User: The target is a PfkB family carbohydrate kinase from Bacilli.

Target sequence: MYTCTLNLAIDLFIETDSLKPFVVNRTKDDDIQANGKGVNVSLVLKMLGICNTALGFKAGFTGQYIEDFLKEKEISSDFIEVPGLTRINVFTQVNDAQEEFKLVNKGPVIPNESIHQFLKQIEQLKAGDFLCVSGSLPRGISQDILVEIARRCYNQKVSLVIDSSCQE

Starting minibinder: SPEFAERMRDLIDSPELDDLDDDLRFVVKAVLFAMAGIDLDEYIREYQENNGERSFIYVYVPKQ

Here is the predicted structure of the unmutated complex.
Amino acid sequence: MYTCTLNLAIDLFIETDSLKPFVVNRTKDDDIQANGKGVNVSLVLKMLGICNTALGFKAGFTGQYIEDFLKEKEISSDFIEVPGLTRINVFTQVNDAQEEFKLVNKGPVIPNESIHQFLKQIEQLKAGDFLCVSGSLPRGISQDILVEIARRCYNQKVSLVIDSSCQE
Amino acid sequence: SPEFAERMRDLIDSPELDDLDDDLRFVVKAVLFAMAGIDLDEYIREYQENNGERSFIYVYVPKQ
């Protein structure tokens, strides 16, 4: 069983009582979490006793954090390293105003050579394997990648679930 | 294997899935249905009717 998050993320959660422009704001609490929808699928599958391997593109120390987090949960990963920095999304809760601010960043641009490396990785999956692709697409990758993934799974007799949120 | 498919079928109704957000629960259940060899067409249709077109699911399961 394989999961894939093409656009990995770390989520930075911030709690503050007030958020005022043009001044230093001191937060009440902060936390970081490894994220990406395919990573969350991997965590649920592990909770259900289903062994799985996480795929995707990692970049910089933030990508390494996600890989190390999965290792601590005893979930295998085979991320492809790309230049840049795996995105950090910022979610700020402002208690006094009962407001939430969600800042979703774009992430690294995936080079064509890394896309080809990823497609070769899919070609090595075996008949009877399962692949779940979840989440948004990173920069450098068009929706055509979903067709290329599906074509390879069809040829390899790999079961495929694609959950895409990148288009209406 | 029939034992694997039966185990996946049992997990579909696992109470541990009840605490997930709706989108994550749907994707996980779609994976479990595929692993159990259960027809997904009705399940996918119900999800799309209840959630509109903000996301889309594609499923392929090879025949044996």

Every structure and binding outcome discussed here is a computational prediction, not a measurement. What do the binder substitutions Leu32Phe and Tyr60Arg do in the first round?

Reply: Predicted affinity decreases. In the binder's second helix, Phe32 reaches target Leu45, Leu48 and Ile50, where leucine made little contact. On the binder's strand, Arg60 keeps the backbone hydrogen bond to target Leu160 and the contact with Tyr154, but loses Cys153 and Val158. Removing the ring from this nonpolar patch may outweigh the added packing. The starting design remains the incumbent.

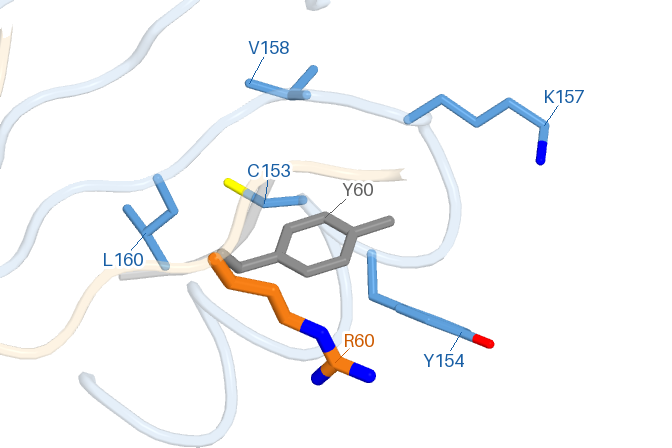
Tyr60Arg is shown with the old side chain gray, the new one orange, and target residues including Cys153, Tyr154 and Val158 blue. Each close-up shows one of several predicted models, with close polar atoms joined by dashes; some don't hold up in repeat predictions, and the text doesn't count them.

User: What about Leu32Gln with Phe56Ile?

Reply: This pair underperforms badly in silico. No reliable bound arrangement emerges, so contacts cannot be compared. Glutamine brings a polar group near target Leu48 and Ile50, while isoleucine adds branching to a loop whose backbone bonds to target Ser164. Either could be responsible.

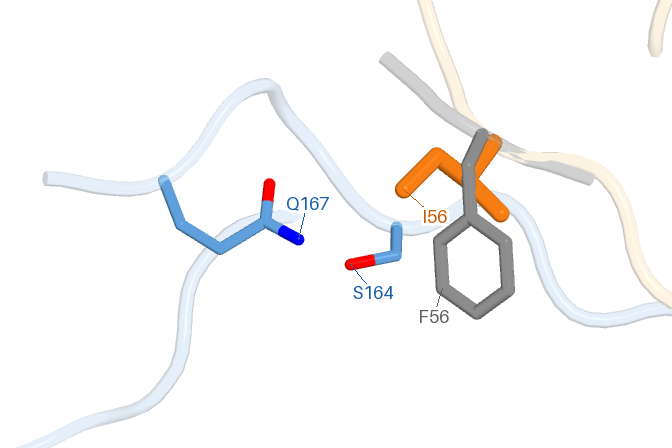
Phe56Ile is shown with target Ser164 and Gln167.

User: How do Leu17Trp and Glu53Arg fare?

Reply: The modelled interaction gets much weaker. Both sit in binder loops, where Leu17 rests against target Leu48 and Glu53 grazes target Gln167. Neither replacement holds a consistent contact, and binder Met8 and Leu11 lose target Ile50. Bulky tryptophan may unsettle the neighbouring first helix, though its effect is not isolated.

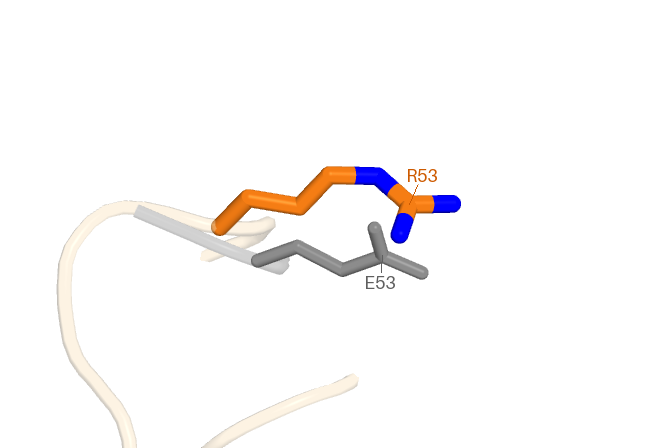
Glu53Arg is shown, with no target residue near enough to draw.

User: And Glu16Phe with Leu24Asn?

Reply: The predicted effect is strongly negative. In the binder loop, Phe16 adds target Leu48 to the existing Met47 contact, while binder Leu17 loses Leu48. In the second helix, Leu24 lies against target Asn40, Val41 and Val44, and asparagine maintains none of this. A polar amide probably makes a poor cover for those valines.

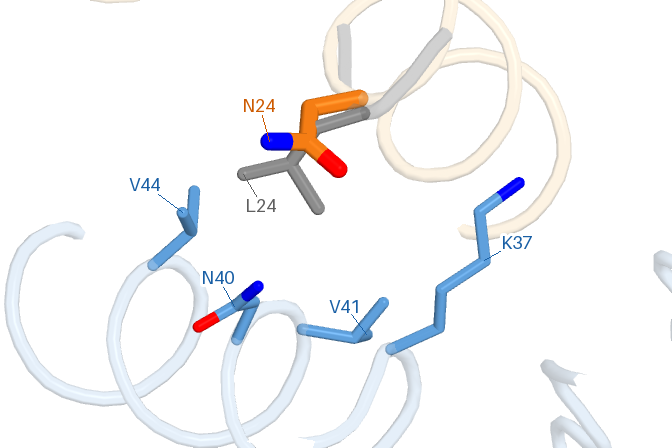
Leu24Asn is shown with target Lys37, Asn40, Val41 and Val44.

User: What happens with Val27Thr and Phe56His?

Reply: Predicted affinity increases, and this design becomes the incumbent. In the second helix, Val27 simply sits against target Asp163. Threonine is similar in size but carries a hydroxyl, and it hydrogen bonds to target Lys37 and Asp163 while touching Val41. His56 retains the backbone bond to target Ser164 and adds contact with Cys166. Binder Asp23 also gains a salt bridge to target Lys37. Giving these charged groups polar partners plausibly helps, but the credit belongs to the pair.

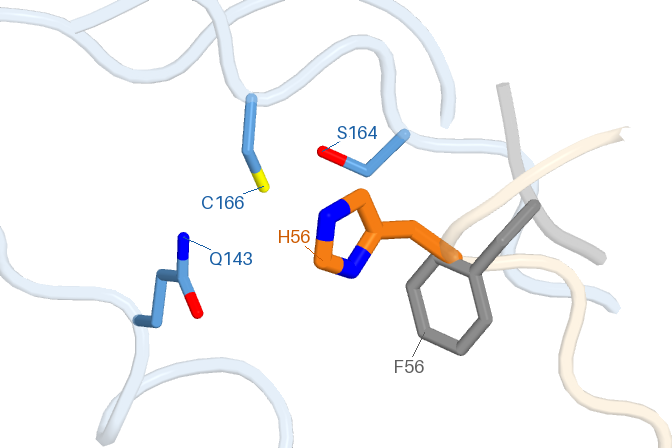
Phe56His is shown with target Gln143, Ser164 and Cys166.

User: From there, what do Val28Ile and Arg54Phe do?

Reply: They underperform the incumbent in silico. Ile28, in the second helix, touches target Val41 as well as Val44. In the loop, Arg54 forms a salt bridge with target Asp163, whereas phenylalanine finds no lasting partner. Losing that bridge may cost more than is gained by removing a positive charge near target Lys37.

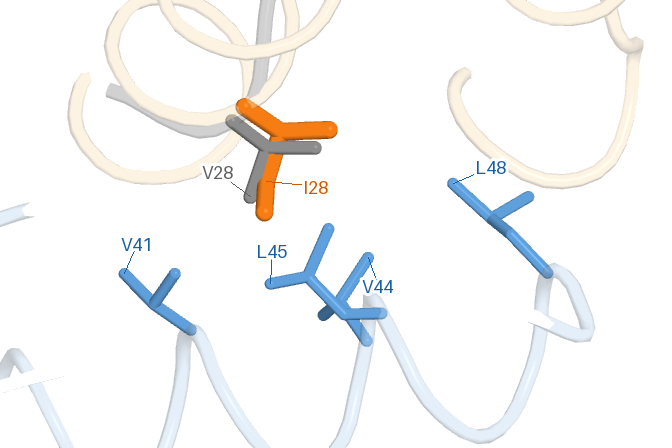
Val28Ile is shown with target Val41, Val44, Leu45 and Leu48.

User: How does the round with Leu11Val and Leu17Ile go?

Reply: Predicted affinity decreases sharply. Leu11, in the first helix, spans target Leu48 and Ile50, but the shorter valine reaches only Leu48. Ile17 keeps leucine's contact with target Leu48, and binder Met35 loses target Met1. These modest changes do not fully explain so large a drop, though reach and branching may matter here.

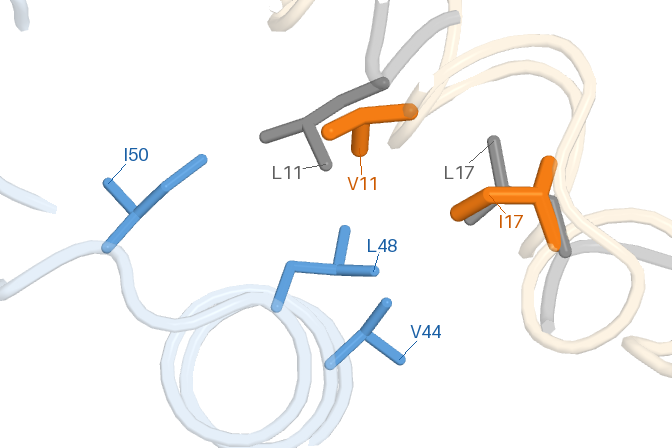
Leu11Val and Leu17Ile are shown with target Val44, Leu48 and Ile50.

User: What about Asp23Glu and Leu24Ser?

Reply: The modelled interaction becomes far weaker. Glu23 preserves the salt bridge to target Lys37, but Ser24 gives up leucine's packing against target Lys37, Asn40, Val41 and Val44. Binder Thr27 also loses its hydrogen bond to that lysine. Together with the asparagine result, this suggests that position 24 needs a nonpolar side chain.

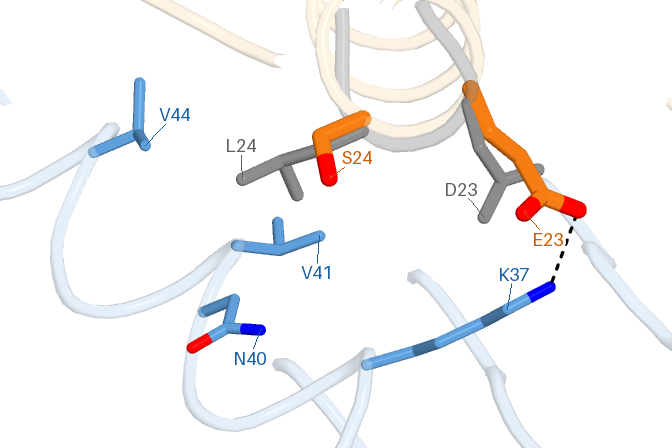
Leu24Ser and Asp23Glu are shown with target Lys37, Asn40, Val41 and Val44.

User: What comes of Glu16Leu, Ala34Val and Glu53Pro?

Reply: The trio outperforms the incumbent in silico and is carried forward. In the second helix, Ala34 hardly reaches target Phe130 and Val161, while valine settles against both. Leu16 meets target Met47 and Leu48 just as glutamate does in the previous incumbent, but its hydrocarbon side chain probably suits them better. Position 53 has no persistent target contact before or after. The individual contributions cannot be separated.

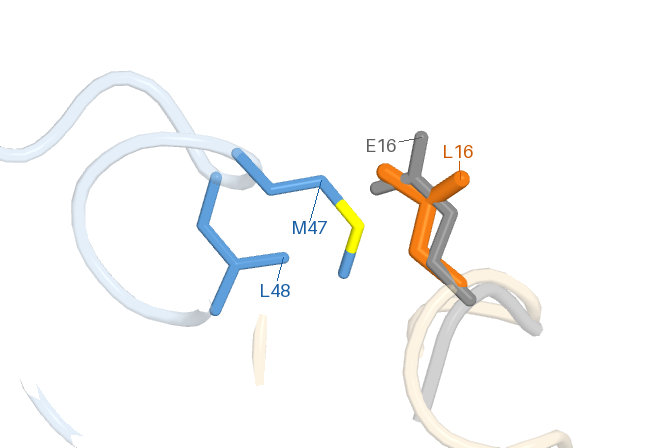
Glu16Leu is shown with target Met47 and Leu48.

User: How about Leu32Val, Ile57Leu and Val59Pro?

Reply: There is a large decrease in predicted affinity. Val32 only brushes target Leu48, which leucine presses against, and Leu57 still meets target Asp163. Position 59 makes little contact either way, but neighbouring binder Tyr58 loses its packing against target Leu160 and Ile162. Proline restricts the backbone and lacks an amide hydrogen, so it may distort the strand.

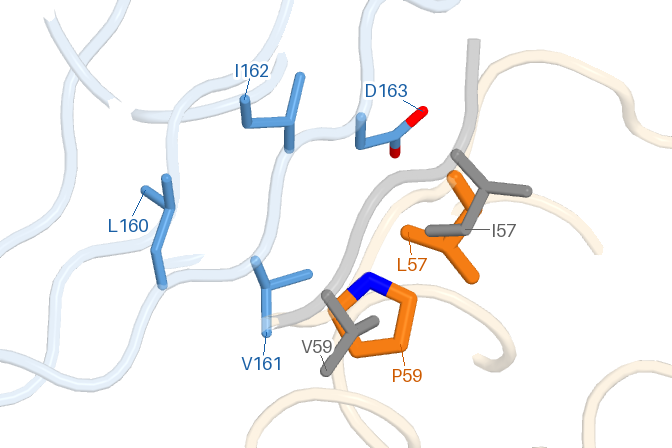
Ile57Leu and Val59Pro are shown with target Leu160, Val161, Ile162 and Asp163.

User: And Leu11Phe, Leu17Tyr and Met35Arg?

Reply: The predicted effect is heavily negative, and the binder cannot be placed with confidence. In the incumbent, both leucines touch target Leu48, and Met35, in the second helix, lies against target Met1 and Phe130. The rings might crowd the first patch, or arginine might bring an unpaired charge to the second, but there are no new contacts to check.

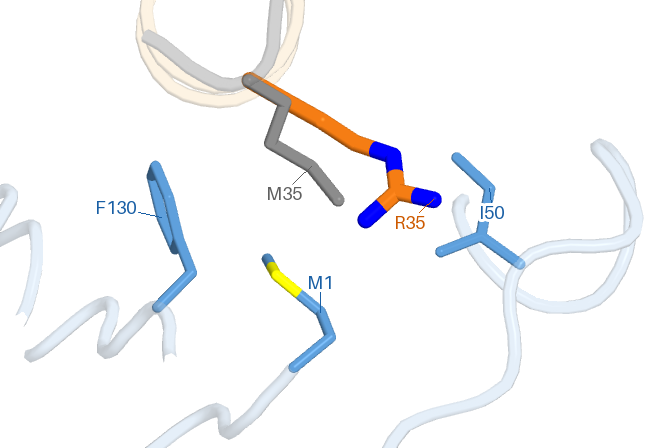
Met35Arg is shown with target Met1, Ile50 and Phe130.

User: What does Asp23Glu do alongside Ser55Gln?

Reply: The modelled interaction gets weaker. In the loop, Ser55 only skims the target, whereas Gln55 hydrogen bonds to target Asp163. Glu23 keeps the salt bridge to target Lys37. However, binder Thr27 loses its packing against target Lys37 and Val41, so the longer side chains may disturb an existing fit even as they add a bond.

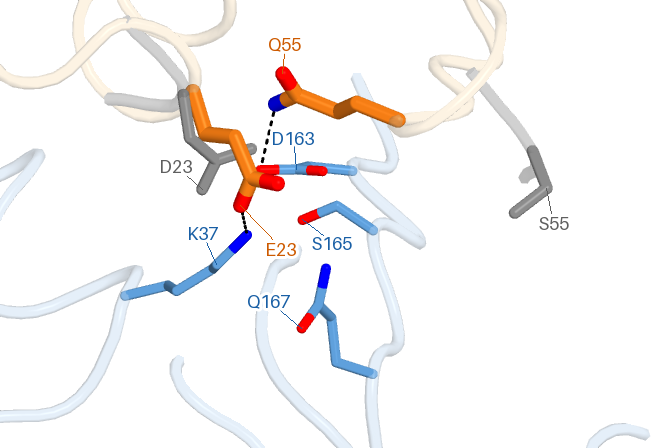
Ser55Gln and Asp23Glu are shown near target Lys37 and Asp163, with the old binder laid onto the new pose.

User: What follows from Phe4Ile, Leu24Phe and Ser55Gln?

Reply: This design underperforms by a wide margin in silico. In the first helix, Ile4 loses phenylalanine's contact with target Phe130, and Gln55 has no stable partner this time. Phe24 still covers target Asn40, Val41 and Val44 but loses Lys37, while binder Leu17 and Thr27 shed packing too. Being nonpolar may not suffice at position 24, although the loss at position 4 could also explain the result.

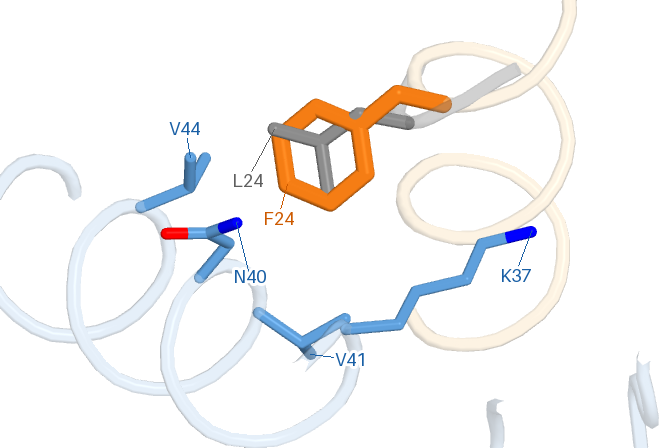
Leu24Phe is shown with target Lys37, Asn40, Val41 and Val44.

User: How do Val31Met, Ser55Asp and Val61Ile compare?

Reply: Predicted affinity is essentially unchanged, so the incumbent stays. Val31, in the second helix, contacts target Met1, Cys132 and Val161, and methionine extends this to Phe130 and Leu131. Binder loop positions 55 and 61 remain at the fringe of the interface. There seems to be room for a longer side chain at position 31, with no net benefit in this combination.

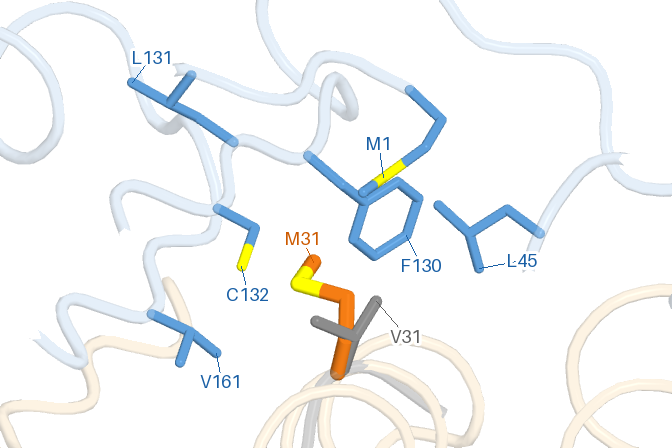
Val31Met is shown with target Met1, Phe130, Leu131, Cys132 and Val161.

User: What about Asp23Trp, Leu32Ile and His56Ile?

Reply: Their predicted effect is negative. Trp23 touches target Lys37 but cannot form aspartate's salt bridge, and Ile32 draws back from target Leu48. His56 bonds to the backbone of target Ser164 and Cys166 and also contacts Gln167 and Glu168, whereas Ile56 meets only target Asp163. New backbone bonds from binder Ser55 and Ile57 apparently do not compensate.

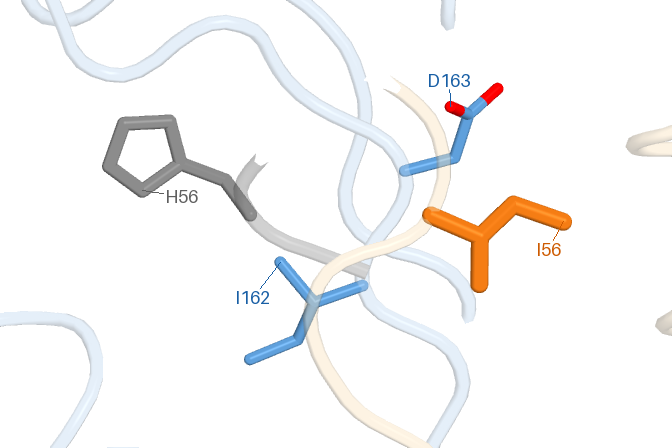
His56Ile is shown near target Ile162 and Asp163, with the old binder laid onto the new pose.

User: And Leu20Arg, Asp23His and Tyr60Gln?

Reply: Predicted affinity decreases steeply. In the loop, Arg20 keeps leucine's contact with target Val44 and adds Met47, but places a charge beside nonpolar residues. His23 loses the salt bridge to target Lys37. Gln60 gains a hydrogen bond to the backbone of target Ala150 yet, like arginine earlier, gives up Cys153 and Val158. Any of these could contribute.

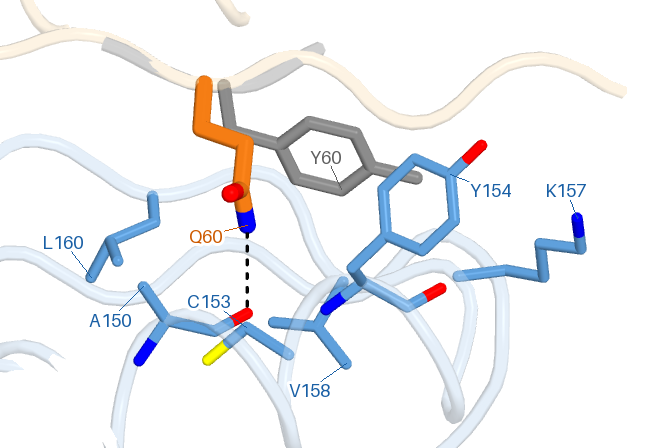
Tyr60Gln is shown with target Ala150, Cys153, Tyr154 and Val158.

User: Which design is best overall?

Reply: It is the incumbent from round nine, carrying Glu16Leu, Val27Thr, Ala34Val, Glu53Pro and Phe56His. It far outperforms the starting design in silico, and its interface is predicted with confidence.

Final sequence: SPEFAERMRDLIDSPLLDDLDDDLRFTVKAVLFVMAGIDLDEYIREYQENNGPRSHIYVYVPKQ

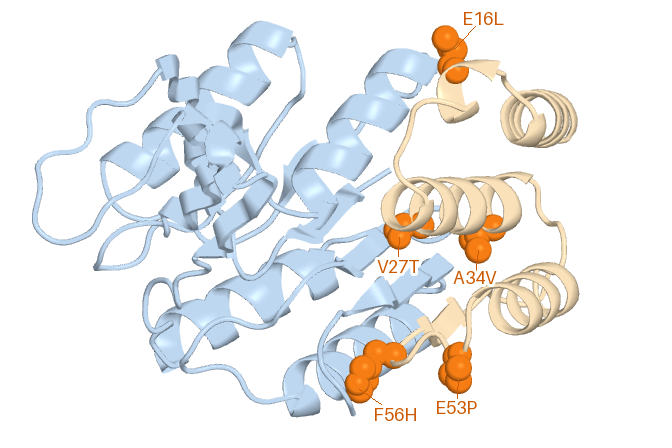
The final complex is shown with the target pale blue, the binder pale orange, and side chains that differ from the start as orange spheres.

User: What does this target want from a binder?

Reply: The predictions favor closely fitted nonpolar side chains along the target helix bearing Val41, Val44, Met47 and Leu48, and on nearby Ile50. The binder supplies leucines at 11, 16, 17, 20, 24 and 32. Binder Phe4, Val31, Val34 and Met35 cover a second patch around target Met1, Phe130 and Val161, with methionine apparently tolerated at 31.

Around target Lys37 and Asp163, they favor polar partners on the binder: an acid at 23, a small hydroxyl-bearing residue at 27 and arginine at 54. Binder His56, Tyr58 and Tyr60 pair through their backbones with target Ser164, Ile162 and Leu160, and the ring at 60 also covers target Cys153, Tyr154 and Val158.

Because every round combines substitutions, these preferences are inferences. The predictions argue against polar residues at binder position 24, reshaping the leucines at 11 and 17, charges at 20 or 35, proline within the strand, and giving up a salt bridge or the ring at 60 for extra contacts elsewhere.